Side-chain substitutions in a minibinder against a barstar domain-containing protein

Target, a barstar (barnase inhibitor) domain-containing protein from Bacteroidota: MEEVVNIYTDGWIEKIAKLSLSDHLVCSGKRSDLQWFGTKLIQRLGNYPDSEISPIYGRLAIDFDDLCYQLCHATPWGFDIGRNFNAIRDVIRGESTPKNKFFIIYDAQCLYSNEFKSFEKLFEIFLEVAKEKEKTGNNLKVILLLEDKEEISVRKLLRRKEKYRIETIKVIQKG

Starting binder, 63 residues: MSPEVMMLFFSIVDLILKILDKNPGKRDIVRKLFRRGLYLKKKGDIEGMEDFEEELEDYLAKN

Predicted starting complex, target first:
């Protein structure tokens, strides 16, 4: 049974912030519910100490250059970076000071539709960095916000690798 | 980063995505608008972001 989250209850934010065993969280729902949920996530998690939240917009990352541009502007210190995965890894790893790093990815299905290998490598990097940070008691979480029709295909792609620990929730409005 | 800056940025992104929805062939323009939004967010330029939001609303109304 898929876990269902009512976006108006406060308990789910603490649960998401403490998901130390999950590398990826897939949140599915209607677009308007996901927009609100993403806003609340960033607002509430941003108030936690030692936390950094970086949104990534799949519909606005058409190619590798766009992805790099979004990633380098995901932190206050971001510079325009080299267009290579070592530079991306450094940005995702970031500084050692924030204990918790959250990447919130809207419409992830768009990230892999035209440059599949590049986006596949990106998720491998997320996993590498998450495991690396875990060794020192730090957290990297990747939260995917996907409309219901896109959720199944993205989850199947990630599950095929078997190395991703994926938790899925359904986001609904009350009523 | 300031909650005000983040909320303004979400509004800007929502407008840019609406422009893309209505103008799927204008990807170069959408890319430039988005990068300008990211730049303003990084600076925390609230007045600049509010002005940019109004500019985006005008663009969406025309296009």
């Amino acid at each position: 049974m898929e876990e269902v989250v009512n976006i108006y209850t406060d308990g789910w934010i603490e649960k998401i912030a403490k998901l130390s065993l999950s590398d990826h969280l897939v949140c599915s729902g209607k677009r308007s519910d996901l927009q609100w949920f993403g806003t609340k996530l960033i607002q509430r998690l941003g108030n936690y100490p030692d936390s950094e939240i970086s949104p990534i917009y799949g519909r606005l990352a058409i190619d590798f250059d766009d992805l790099c541009y979004q990633l380098c502007h995901a932190t206050p210190w971001g510079f325009d970076i080299g267009r290579n995965f070592n530079a991306i890894r450094d940005v995702i790893r970031g500084e050692s000071t924030p204990k918790n790093k959250f990447f919130i990815i809207y419409d992830a299905q768009c990230l892999y539709s035209n440059e599949f290998k590049s986006f596949e490598k990106l998720f491998e990097i997320f996993l590498e960095v998450a495991k690396e940070k875990e060794k020192t008691g730090n957290n990297l979480k990747v939260i995917l916000l996907l409309e219901d029709k896109e959720e199944i295909s993205v989850r199947k792609l990630l599950r095929r690798k078997e190395k991703y620990r994926i938790e899925t929730i359904k986001v609904i409005q009350k009523g | 980063m300031s909650p005000e800056v983040m909320m303004l940025f979400f509004s800007i992104v929502d407008l840019i995505l609406k422009i893309l929805d209505k103008n799927p062939g204008k990807r170069d323009i959408v890319r430039k608008l988005f990068r300008r939004g990211l730049y303003l967010k990084k600076k925390g330029d609230i007045e600049g972001m509010e002005d940019f939001e109004e500019e985006l609303e005008d663009y969406l109304a025309k296009n």

The site on the target combines hydrophobic and aromatic residues (I42, P55, Y57, L60, Y69), polar ones such as T39, Q43, Q70 and H73, a basic R59, and an acidic cluster of D63, D65 and D66. The binder meets it with its first two helices. All structures and effects on binding described here are computed, and none is measured. Each step modifies the best design so far and is compared with it. Substituted residues always belong to the binder, and their partners to the target.

Step 1 combines L17->A, R27->D, V30->R and K41->A. L17 packs against target R59 and L60, and R27 against I62, while V30 and K41 only graze the target. The calculation strongly disfavors the set. The binder shifts, A17 loses L60, and D27 lies near target D63. Reduced hydrophobic contact and repulsion between acids may both contribute.

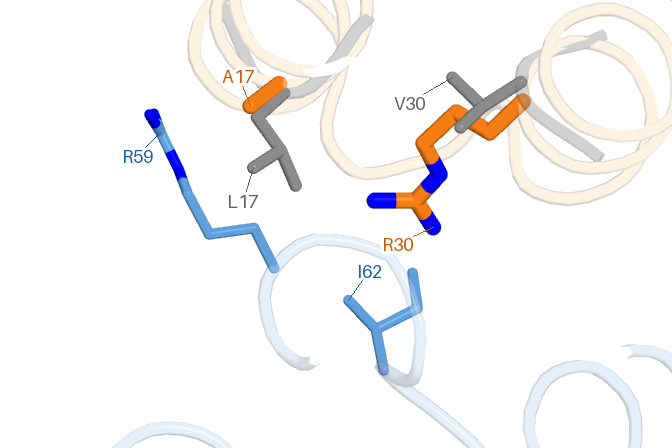
L17->A and V30->R near target R59 and I62, with the old binder laid onto the new pose; old side chains are gray, new ones orange and target residues blue. Here and below, any dashes link polar atoms that lie close in one sampled model; the text counts only contacts that most of the models share.

Step 2 makes F10->Q, D21->L, F34->R and R35->H. F10 contacts target T39 and I42, and F34 contacts Y57, L60 and Q70; D21 forms a salt bridge with target R59, as R35 does with D65 and D66. This variant is heavily disfavored, and no reliable binding arrangement is predicted. Removing two aromatic rings and two charged groups together plausibly leaves too little to hold it in place.

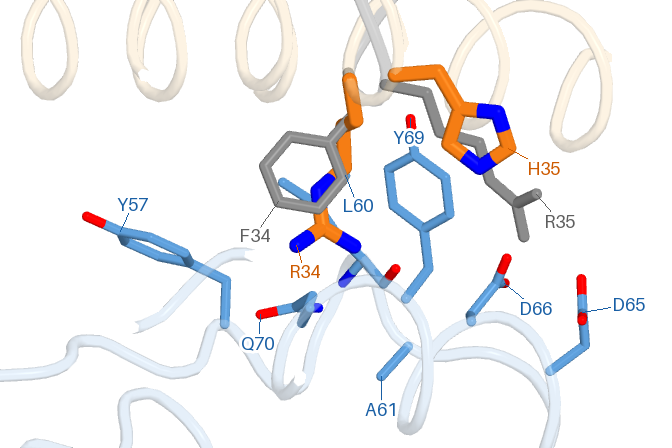
F34->R and R35->H laid onto the earlier pose, near target Y57, L60, D65 and D66.

Step 3 introduces M7->N, F9->M and I16->M in helix 1, with R35->A in helix 2. M7 rests on target T39 and F9 on Y57, I16 brushes L60, and R35 pairs with D65 and D66. The calculation disfavors this by a wide margin. A35 still reaches target Y69 but cannot form salt bridges, and neither new methionine holds a steady contact, so both helices probably lose support.

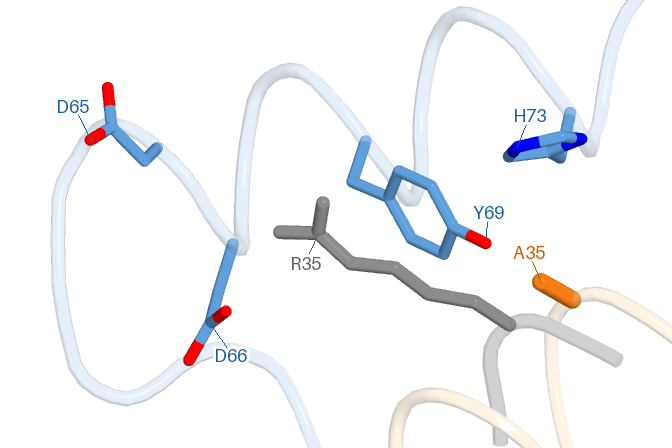
R35->A beside target D65, D66 and Y69.

Step 4 pairs F10->M with Y39->D. F10 lies against target T39 and I42, whereas Y39 has no lasting partner. The pair is favored by the calculation and becomes the best design so far. M10 keeps both contacts, D39 hydrogen-bonds to target Y69 and H73, and binder M7 now packs against Q43. A short carboxylate seems well placed to accept these bonds, though its effect cannot be separated from that of M10.

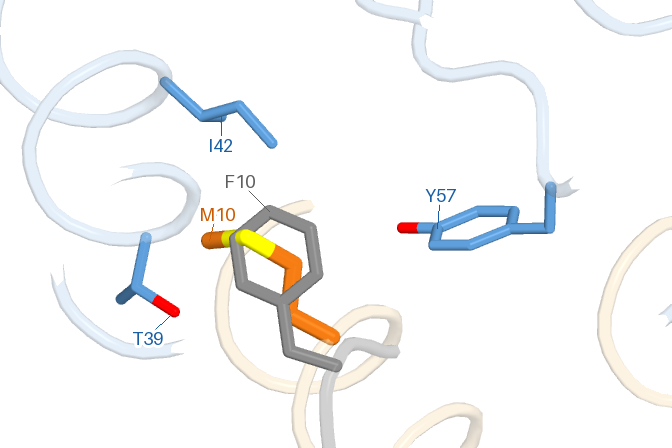
F10->M beside target T39, I42 and Y57.

Step 5 applies M6->W, R35->K, L38->H and D39->Q. M6 touches target I42, R35 bridges to D65 and D66, L38 sits against Y69, Q70 and H73, and D39 bonds to Y69 and H73. The result is strongly disfavored. W6 adds target P55 and H38 bonds to the H73 backbone, but Q39 disengages and K35 forms neither salt bridge. Positive charge alone may be insufficient here, since lysine lacks arginine's broad hydrogen-bonding head.

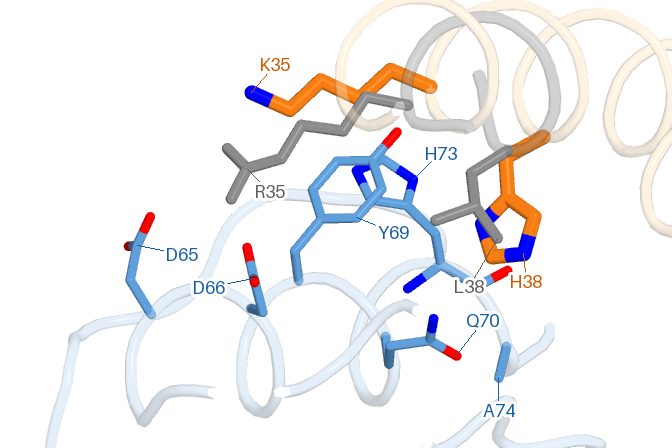
L38->H and R35->K near target D65, D66, Y69 and H73.

Step 6 comprises L20->I, F34->Y, L38->F and K42->L. L20 grazes target R59 and L60, F34 and L38 cover the area around Y57, Y69 and Q70, and K42 touches H73 and bonds to the G78 backbone. Despite mostly conservative chemistry, the calculation strongly disfavors the variant. Y34 trades target Y57 and Q70 for contacts that include hydrogen bonds to D66 and the L60 backbone, F38 gains Y57, and L42 loses its bond. These contacts do not readily explain so large a penalty.

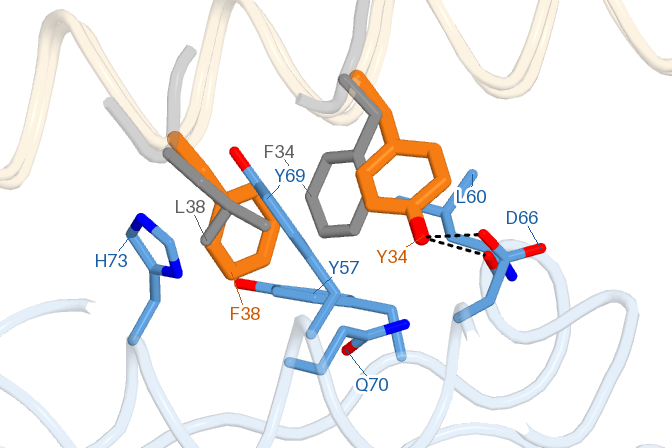
F34->Y and L38->F among target Y57, L60, D66 and Y69.

Step 7 brings M10->V, V13->A, I29->L and K42->Q. M10 packs against target T39 and I42, V13 against Y57, and K42 against H73 while bonding to G78; I29 has no steady partner. The calculation favors this set, which is carried forward along with D39. The packing survives without the G78 bond, and binder F9 gains target P55 while L17 gains Y57. Smaller residues at 10 and 13 may let helix 1 settle more snugly, although no substitution is tested alone.

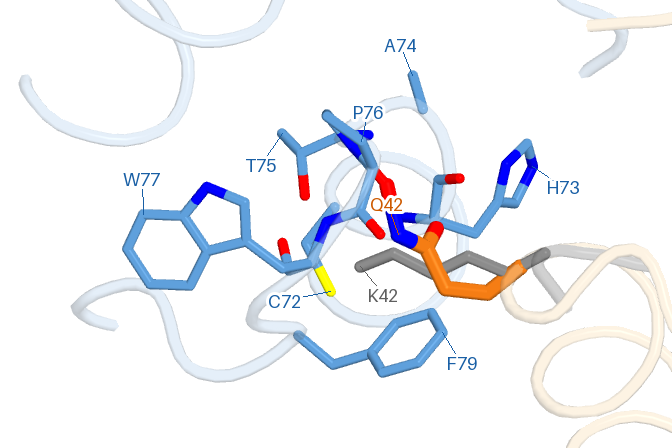
K42->Q beside target H73 and the loop that follows it.

Step 8 tests M7->Q, L20->K, D21->A and L38->Y. M7 contacts target Q43, L20 is peripheral, D21 pairs with target R31 and R59, and L38 meets Y69, Q70 and H73. The combination is markedly disfavored. Q7 and Y38 keep the old partners, but A21 has none, and binder F9 and L17 both lose target Y57. The missing salt bridges and looser helix 1 are likely contributors.

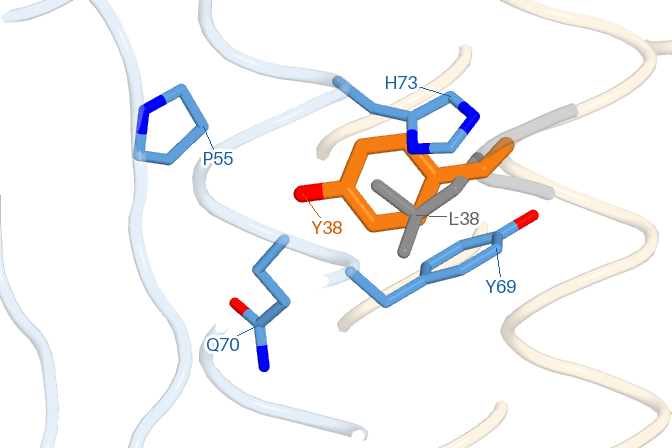
L38->Y near target Y69, Q70 and H73.

Step 9 makes L20->Q and G37->A, where L20 lightly touches target R59 and L60 and G37 makes no stable contact. The calculation is essentially indifferent, and neither is kept. Q20 hydrogen-bonds to the target R59 backbone, but a bond at the rim may gain little over one to water.

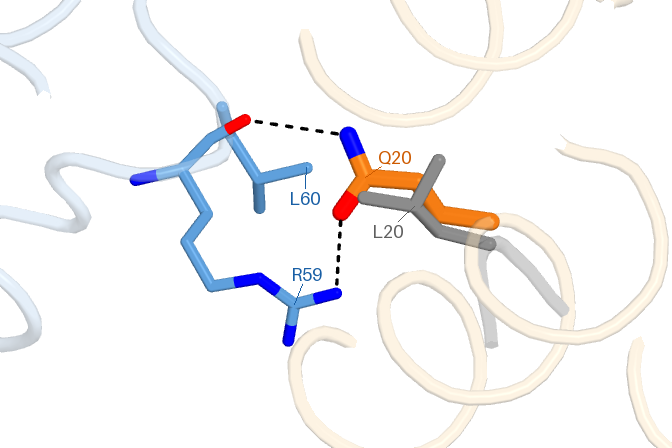
L20->Q beside target R59 and L60.

Step 10 joins A13->M, L20->M, L38->K and Q42->N. A13 faces target Y57, L20 skirts R59 and L60, L38 contacts Y69, Q70 and H73, and Q42 also meets H73. These changes are strongly disfavored. K38 bonds to the backbone of target Q70 and C72, but both it and N42 leave H73. M13 remains on target Y57 while binder F34 loses it, which suggests crowding around that ring.

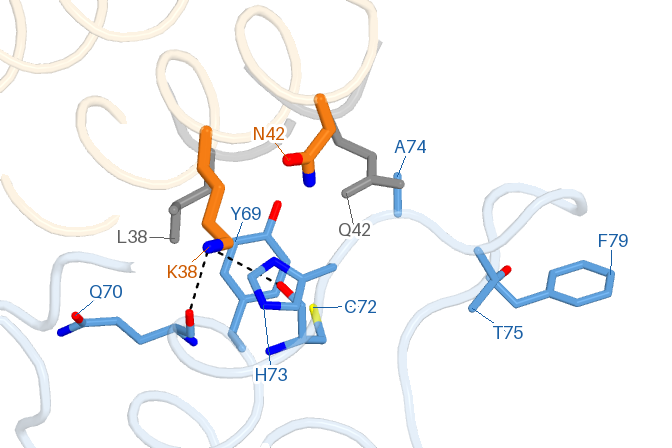
L38->K and Q42->N near target Q70, C72, H73 and A74.

Step 11 changes helix 3 through E53->Q and E57->Q, neither of which starts with a steady target contact. The outcome is about neutral, and the best design so far stands. Both glutamines stay off the interface, so their charge presumably matters little. A hydrogen bond from binder D14 to target Q35 appears without evident benefit.

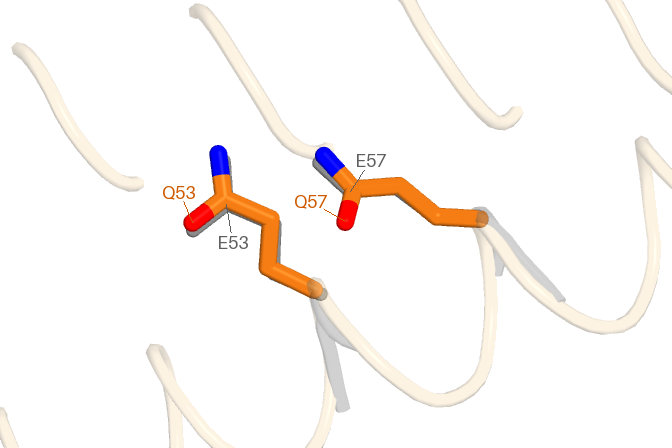
E53->Q and E57->Q, with no target residue close enough to draw.

Step 12 consists of P3->S, V10->T, F34->R and K41->I. V10 packs against target T39 and I42, and F34 against Y57, L60 and Q70, while P3 and K41 are marginal. The calculation weighs heavily against the variant. R34 gains a salt bridge to target D66 but leaves Y57 and Q70, and T10 only skims its partners. The new charge pair apparently cannot make up for the packing lost across both helices.

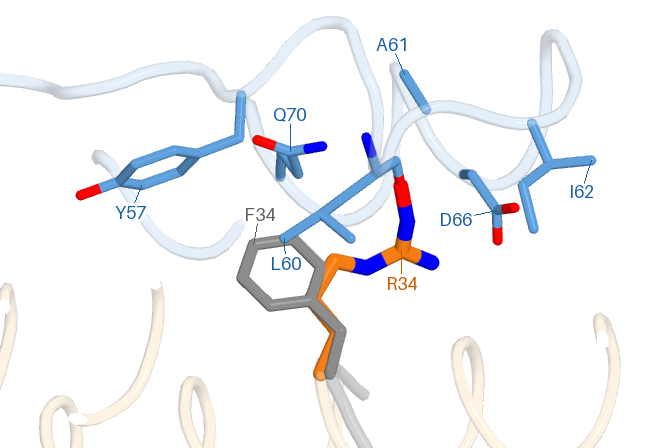
F34->R among target Y57, L60, D66 and Q70.

Step 13 makes M6->K, F9->L, R27->F and R31->E. M6 covers target I42 and P55, F9 covers P55 and Y57, R27 grazes I62, and binder R31 pairs with D63, D65 and D66. The variant is sharply disfavored, and the model cannot place it with confidence. In the earlier arrangement E31 would face three acids and K6 a nonpolar patch, either of which could be disruptive.

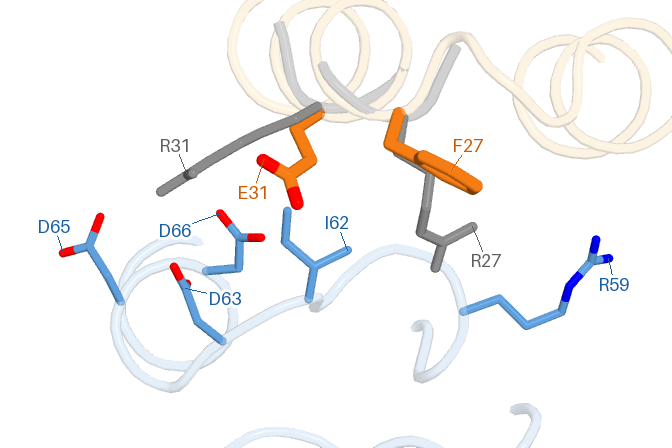
R31->E and R27->F laid onto the earlier pose, near target I62, D63, D65 and D66.

Step 14 combines I16->H, F34->W, R35->V and L38->Y. I16 and F34 share target L60, F34 and L38 share Q70, and R35 pairs with D65 and D66. The calculation strongly disfavors the set. Y38 adds a hydrogen bond to target Q70, but W34 loses that residue, H16 draws away from L60, and V35 forms no salt bridges. Larger rings seem unable to offset these losses.

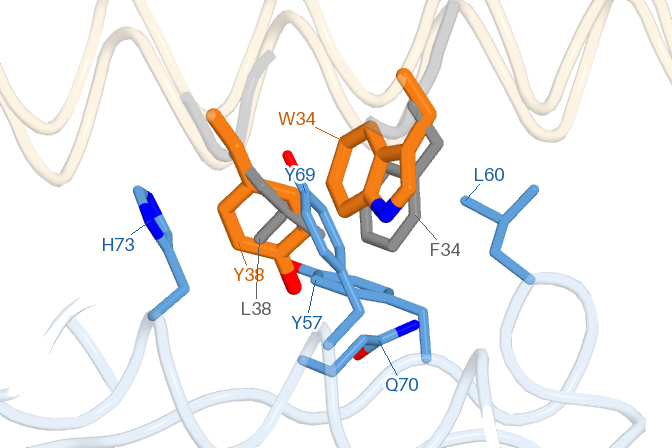
L38->Y and F34->W near target Y57, L60, Y69 and Q70.

Step 15 introduces M6->E, R27->K, R31->V and R35->L. M6 lies on target I42 and P55, R27 is near I62, and binder R31 and R35 engage the acidic cluster. This is disfavored by a large margin. V31 and L35 still pack against target I62 and Y69, respectively, but all salt bridges to the cluster vanish, and E6 makes only glancing contact. Leaving the target's acids unpaired is a likely cost.

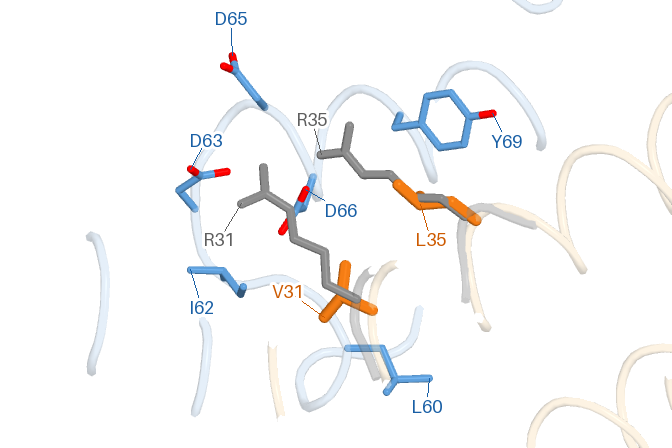
R31->V and R35->L near target I62, D63, D65, D66 and Y69.

Step 16 pairs K43->A with E57->Q, at positions lacking stable target contacts. The calculation shows no clear preference, and the pair is not retained. Neither new residue engages the target, consistent with tolerance away from the interface.

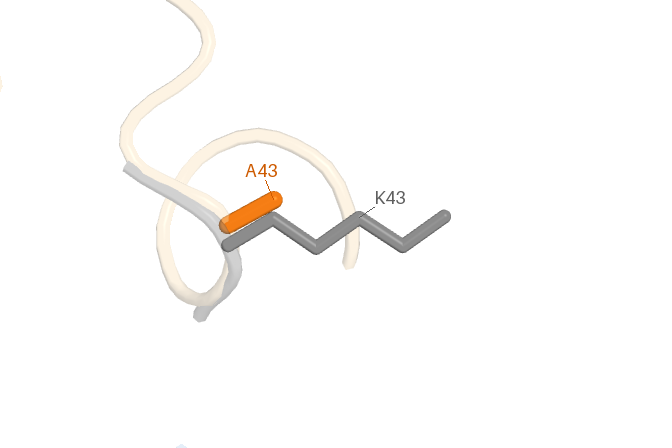
K43->A, with no target residue near enough to be shown.

Step 17 alters helix 1 with P3->M, M6->V, M7->I and A13->L. P3 brushes target N47, M6 contacts I42 and P55, M7 contacts Q43, and A13 contacts Y57. The variant is strongly disfavored. M3 picks up target Q43, but I7 disengages, V6 loses P55, and binder F9, V10 and L17 each lose a partner. The branched residues may lack methionine's reach, while L13 may hold the helix away from the surface.

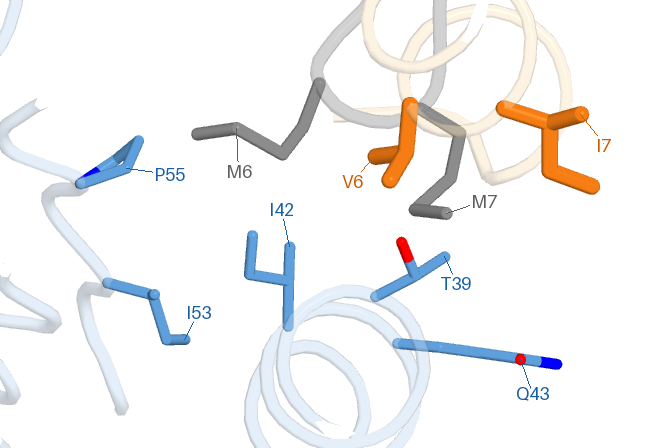
M6->V and M7->I near target I42, Q43 and P55.

The best design overall comes from step 7 and carries F10->V, V13->A, I29->L, Y39->D and K42->Q. It is favored over the start, and its interface is predicted with confidence.

Final binder: MSPEVMMLFVSIADLILKILDKNPGKRDLVRKLFRRGLDLKQKGDIEGMEDFEEELEDYLAKN

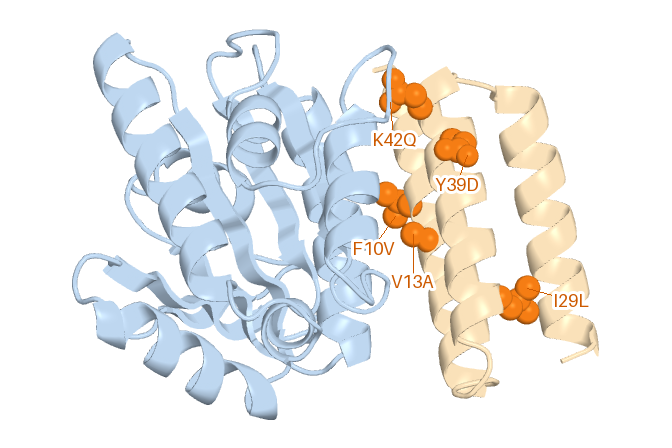
The final complex, with the target pale blue, the binder pale orange and side chains that differ from the start as orange spheres.

Because substitutions come in groups, preferences at single positions remain inferences. On helix 1, the predictions favor a nonpolar face of binder M6, F9, I16 and L17 over target I42, P55, Y57 and L60, with compact V10 and A13 in between, M7 on target Q43, and D21 paired with target R31 and R59. On helix 2, they favor arginines at binder 31 and 35 against target D63, D65 and D66, phenylalanine at 34 against Y57 and L60, and leucine at 38 against Y69, Q70 and H73. Binder D39 supplies a hydrogen-bond acceptor for target Y69, and Q42 rests on H73.

The predictions argue against acids facing the target's acidic cluster, loss of either binder arginine there, bulk at binder 13, and larger or more polar replacements at 34 and 38, even when these add hydrogen bonds. Binder positions 20, 37, 43, 53 and 57 each accept a change with little computed effect.